User: The target is ferrous iron transport protein A from Sphingobium: MSRAINLSTTPETVQALCVRHNVGISTLEALPEGGCRVVLLNMVGADMVRLKMKDKIIKGTVIRSGQYHARAAGIRPR

The starting binder is a nanobody: QVQLQESGGGLVQAGGSLRLSCAASGNILSKYHNGWYRQAPGKEREFVAAIDINGNTYYADSVKGRFTISRDNAKNTVYLQMNSLKPEDTAVYYCASGSNDYWGQGTQVTVSS

How does it sit on the target?

Expert: Numbered sequentially along each chain, with no antibody scheme, the binder's CDR1 and CDR2 loops meet target H21, N22 and a helix bearing V44, M48, L51 and K52. CDR3 reaches target N42, while framework residues Y37, F47 and W103 cover a patch that includes target M43, D47 and L51. All structures and outcomes here are computed predictions, not measurements.

User: What does S97P do?

Expert: Binder S97, in CDR3, only grazes target N42 and V44. The variant ranks about the same, so the starting design remains the running best. Proline makes no steady contact, and gains and losses around target H21 and N22 may offset each other.

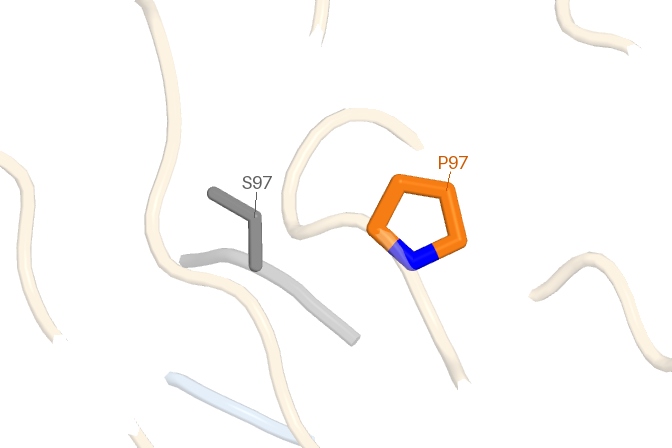
S97P is shown with no target residue near enough to draw; close-ups colour old side chains gray, new ones orange and target residues blue. Each close-up shows one of several predicted models, with close polar atoms joined by dashes; only those that persist from model to model count as bonds in the text.

User: What about Y58F with D101G?

Expert: In CDR2, Y58 rests against target L51 and K52 and hydrogen-bonds to the latter; in CDR3, D101 touches target N42. Predicted binding is essentially unchanged, and neither mutation is kept. F58 retains the packing and G101 makes little contact, suggesting that the hydroxyl and carboxylate are dispensable in this design.

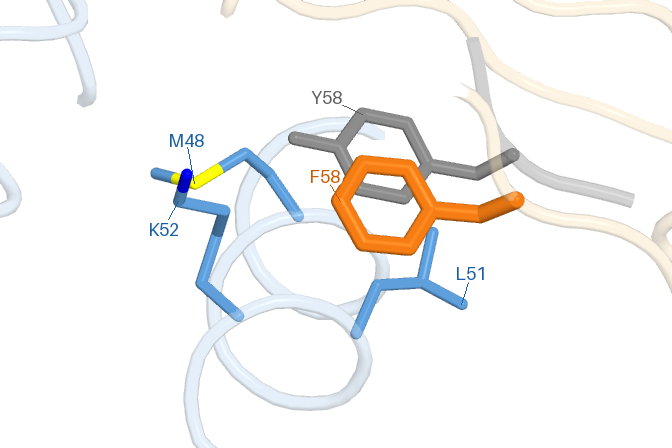
Y58F is shown with target M48, L51 and K52.

User: And H33Q?

Expert: H33, in CDR1, lies against target V44 and M48. The variant is predicted to bind more tightly and becomes the running best. Glutamine keeps that packing and adds a hydrogen bond to the backbone of target N22, so its flexible, amide-tipped chain probably suits this mixed surface. Elsewhere, binder D61 gains a salt bridge to target K54, while some contacts go, including binder Y58's hydrogen bond to target K52.

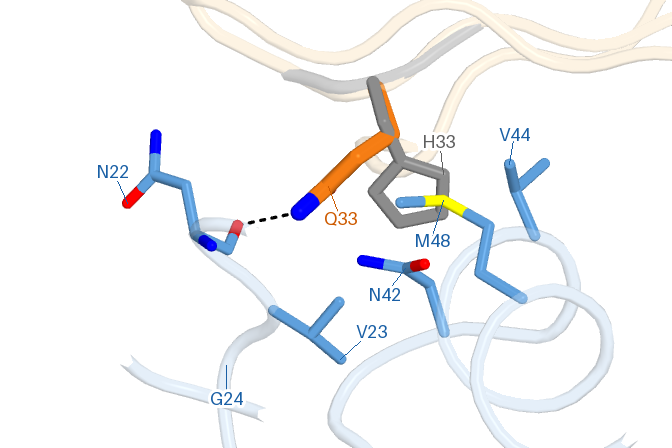
H33Q is shown with target N22, V44 and M48, the old binder laid onto the new pose.

User: How does G98H fare?

Expert: G98, in CDR3, hydrogen-bonds through its backbone to target N42. This variant ranks far worse than the running best. It has no reliable pose, so it is only an inference that a side chain crowds the target or distorts the loop.

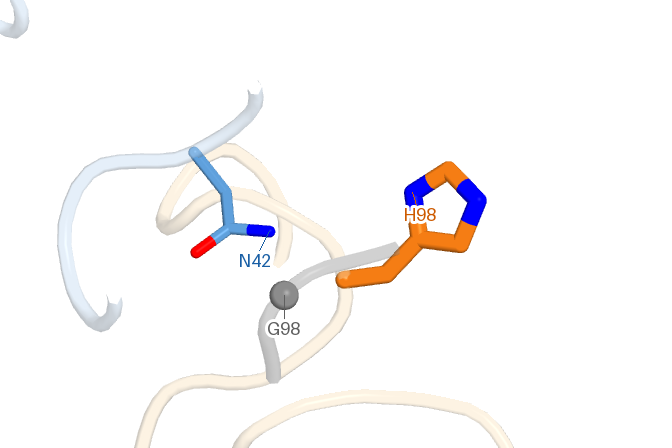
G98H is laid onto the earlier pose beside target N42.

User: What if Q33L, G35Y and I53L come together?

Expert: Binder Q33 bonds to target N22 and touches target V44 and M48. G35, in CDR1, skims target V44, and I53, in CDR2, leans on target N22. Predicted binding is much weaker, with no dependable pose. Losing the amide or adding bulk at 35 could be responsible, but the effects cannot be separated.

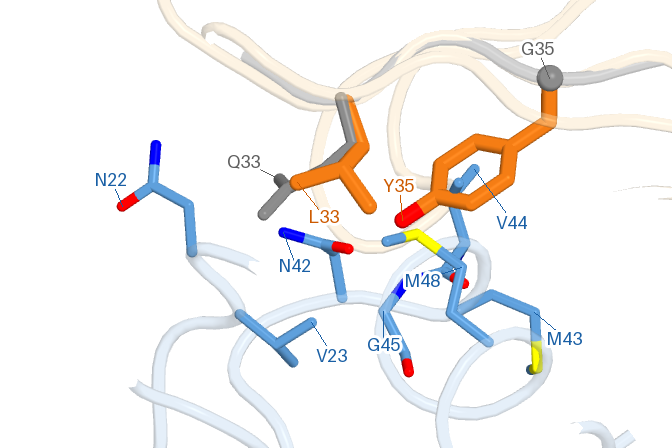
Q33L and G35Y are laid onto the earlier pose near target N22, V44 and M48.

User: And A50W with A96W?

Expert: A50, in CDR2, touches target M48, while A96, in CDR3, hardly reaches target V44. The pair ranks worse and cannot be placed with confidence. One or both tryptophans may be too large to fit against the helix.

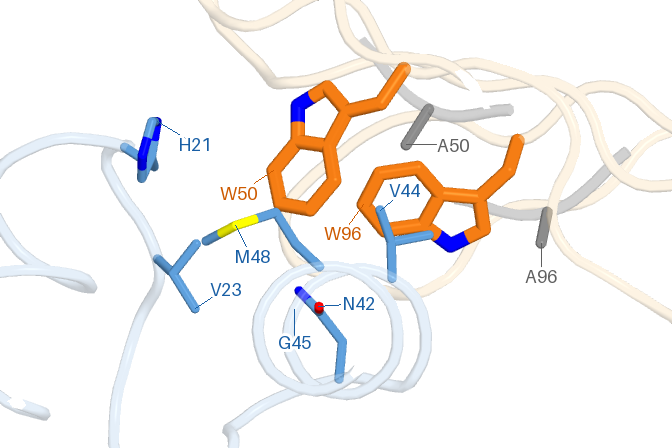
A50W and A96W are shown with target H21, V44 and M48.

User: What happens with G98L?

Expert: This replaces the binder glycine whose backbone bonds to target N42. The modelled interaction gets much weaker, and the pose is uncertain. Since leucine and histidine differ chemically yet fare alike, glycine's small size or backbone freedom is probably what counts.

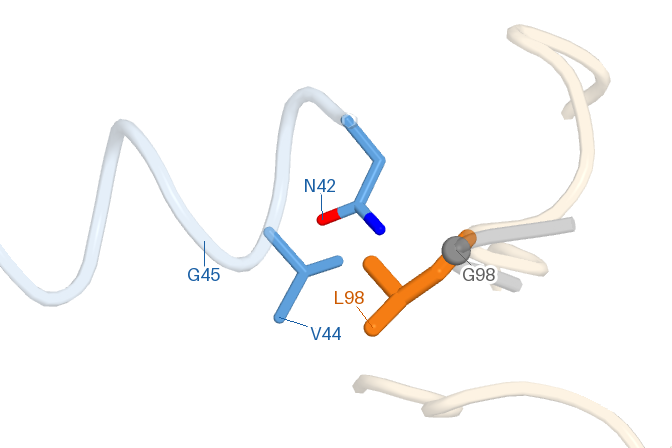
G98L is shown with target N42, V44 and G45.

User: How about Q33Y?

Expert: Binder Q33 links the target's N22 backbone with its V44 and M48. Tyrosine is predicted to diminish binding. No trustworthy pose emerges, but a large, rigid ring plausibly cannot reproduce glutamine's hydrogen bond, which histidine also lacks in the starting design.

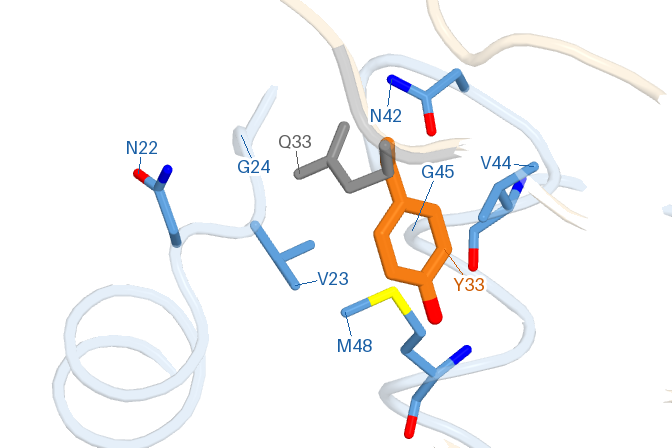
Q33Y is laid onto the earlier pose near target N22, V44 and M48.

User: What do A50S, I53V and Y58Q do together?

Expert: Within CDR2, A50 contacts target M48 and I53 contacts target N22. Y58 now hydrogen-bonds to target H21 and lies against target H21, M48 and K52. The variant ranks far worse, and its placement is unresolved. Each mutation reduces nonpolar character, which may loosen the packing, though none can be singled out.

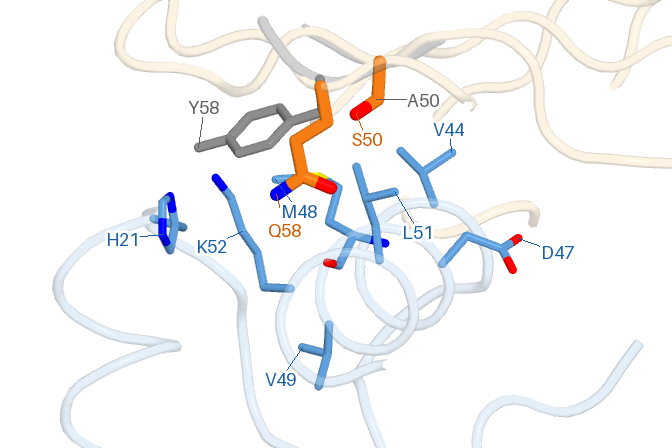
Y58Q and A50S are laid onto the earlier pose near target H21, M48 and K52.

User: And G35N alone?

Expert: Binder G35 only brushes target V44. With asparagine, predicted binding is far weaker. There is no reliable pose to inspect, but glycine may leave room that the target helix needs. A residue can matter while making almost no contact.

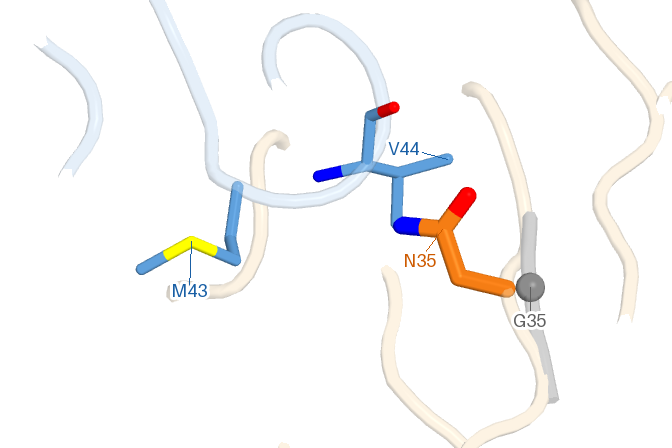
G35N is laid onto the earlier pose beside target M43 and V44.

User: What does A96I change?

Expert: Binder A96 has only marginal contact with target V44. The mutation is predicted to boost binding and joins H33Q in the running best. Isoleucine lightly touches target M43 and V44. Extra nonpolar surface may help, but such faint contacts do not really explain the gain.

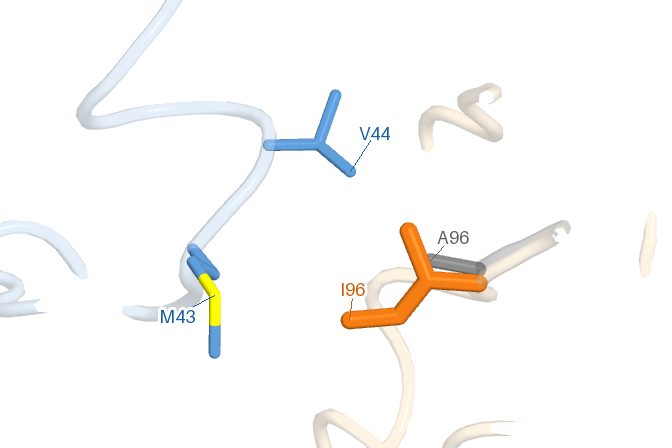
A96I is shown with target M43 and V44.

User: What about N34G with G35S?

Expert: Both CDR1 residues just skim target V44. The variant ranks far worse than the running best and lacks a dependable pose. Serine may intrude as asparagine seems to at 35, or the new glycine may loosen the binder's local structure.

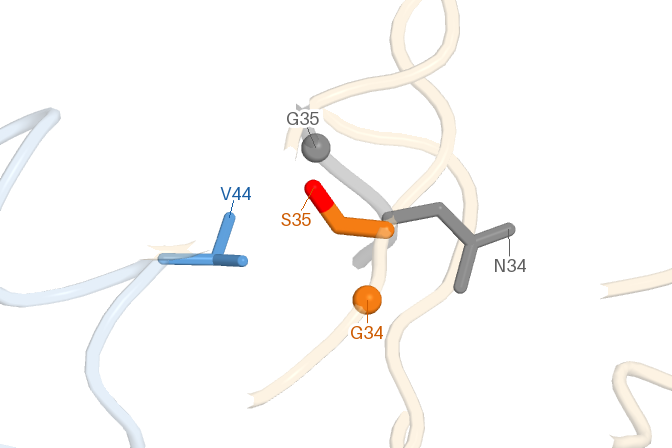
G35S and N34G are shown with target V44.

User: How does D101H fare?

Expert: In the running best, binder D101 forms a salt bridge with target R3, touches target N42 and hydrogen-bonds to the backbone of target M43. The variant is predicted to bind much more weakly, with no settled pose. Because glycine is tolerated here in an earlier design, alongside Y58F, histidine's bulk may matter as much as the lost charge.

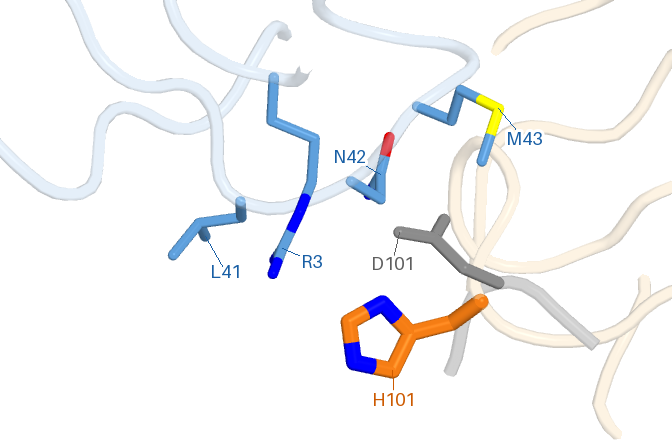
D101H is laid onto the earlier pose near target R3, N42 and M43.

User: And D52N with Y59D?

Expert: In CDR2, D52 now scarcely meets target H21 and M48, and Y59 grazes target L51. The modelled interaction gets stronger, so both mutations enter the running best. Binder N52 hydrogen-bonds to the backbone of target H21 and rests on target M48, while D59 remains peripheral. Unlike aspartate, asparagine's side chain can donate a hydrogen bond to a backbone carbonyl. That is a plausible explanation, although neither mutation appears alone.

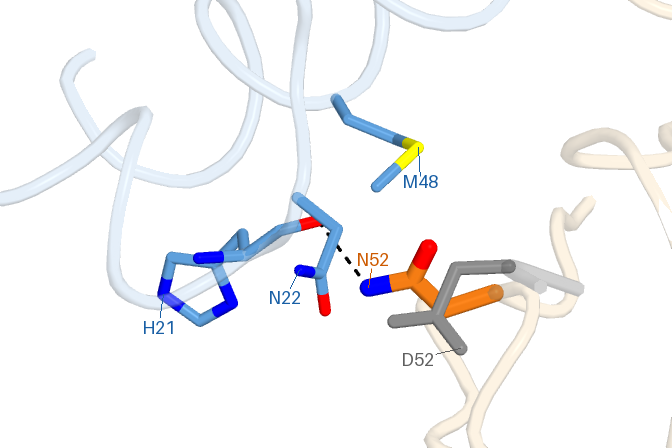
D52N is shown with target H21, N22 and M48.

User: What comes of G35A with G98R?

Expert: Binder G35 sits at the edge of target V44, and G98 retains its backbone bond to target N42. Predicted binding is much weaker. A35 packs against target V44, but R98 loses the bond, and binder D101 loses its contacts with target N42 and M43. Disruption of CDR3 would fit the other mutations at 98, though alanine may contribute.

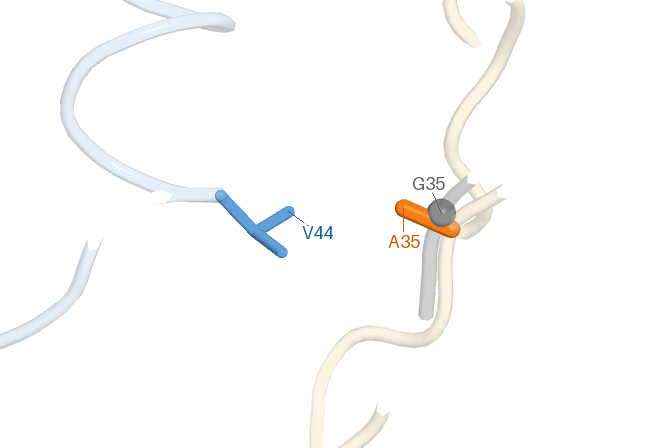
G35A is shown with target V44.

User: What about Y58L?

Expert: Binder Y58 spans target H21, M48 and K52, hydrogen-bonding to the histidine. Leucine ranks far worse. It touches target M48, L51 and K52 but loses target H21, and a new bond from binder Q33 to target N42 does not compensate. Given the earlier tolerance of phenylalanine, the aromatic ring probably matters more than the hydroxyl.

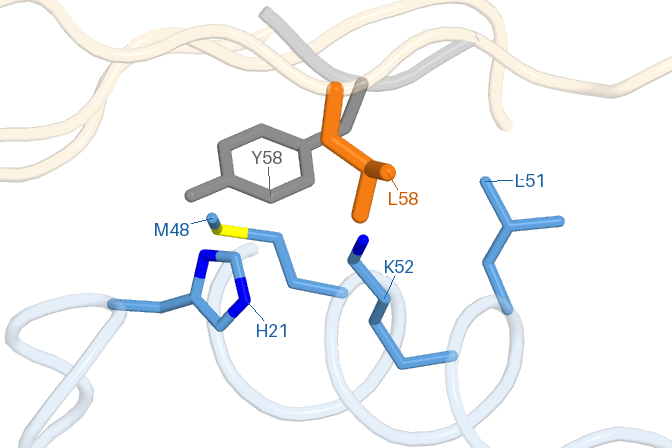
Y58L is shown with target H21, M48, L51 and K52.

User: And K31G, G55D and I96A together?

Expert: K31 in CDR1 and G55 in CDR2 have no stable target contact, while binder I96 now rests against target M43. The variant is predicted to bind more tightly and becomes the running best. G31 and D55 make no steady contact either, and the restored A96 only brushes target V44. The contacts do not explain the gain, and no single mutation can take credit.

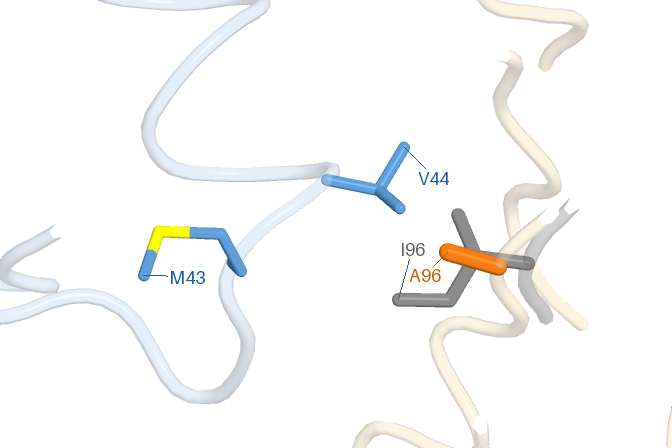
I96A is shown with target M43 and V44.

User: Which design is best overall?

Expert: The one carrying K31G, H33Q, D52N, G55D and Y59D ranks far better than the start, and its predicted interface is confident.

Its sequence is: QVQLQESGGGLVQAGGSLRLSCAASGNILSGYQNGWYRQAPGKEREFVAAININDNTYDADSVKGRFTISRDNAKNTVYLQMNSLKPEDTAVYYCASGSNDYWGQGTQVTVSS

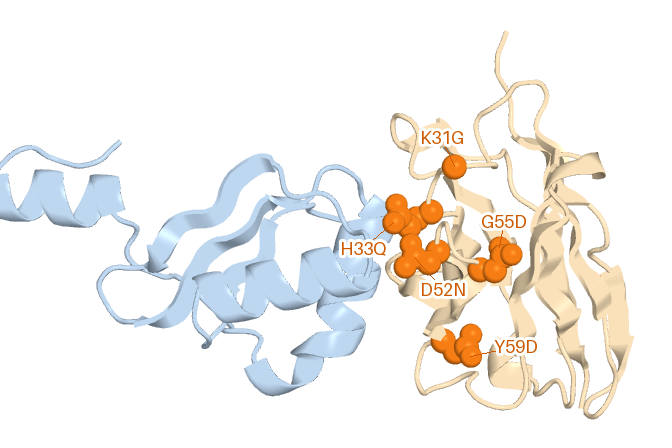
The final complex is shown with the target pale blue, the binder pale orange and side chains that differ from the start as orange spheres.

User: What does this target want from a binder?

Expert: The predictions favor packing around target M43, V44 and M48, bordered by hydrogen bonds to the target's backbone. Binder glutamine 33 and asparagine 52 offer both, touching target M48 while bonding to target N22 and H21 respectively, although only glutamine's benefit is isolated. An aromatic ring is favored at binder 58, against target H21, M48 and K52, with A50 and I53 packing nearby.

In CDR3, the predictions favor glycine at 98 for its backbone bond to target N42, and aspartate at 101 fits against target N42 and M43. The unchanged framework completes the modelled interface: Y37 and F47 meet target D47, W103 covers target M43, and D61 pairs with target K54.

The predictions argue against replacing binder G35 or G98, and against tyrosine at 33, leucine at 58, histidine at 101 or paired tryptophans at 50 and 96. They favor leaving room for the target helix while polar side chains reach the backbone beside it.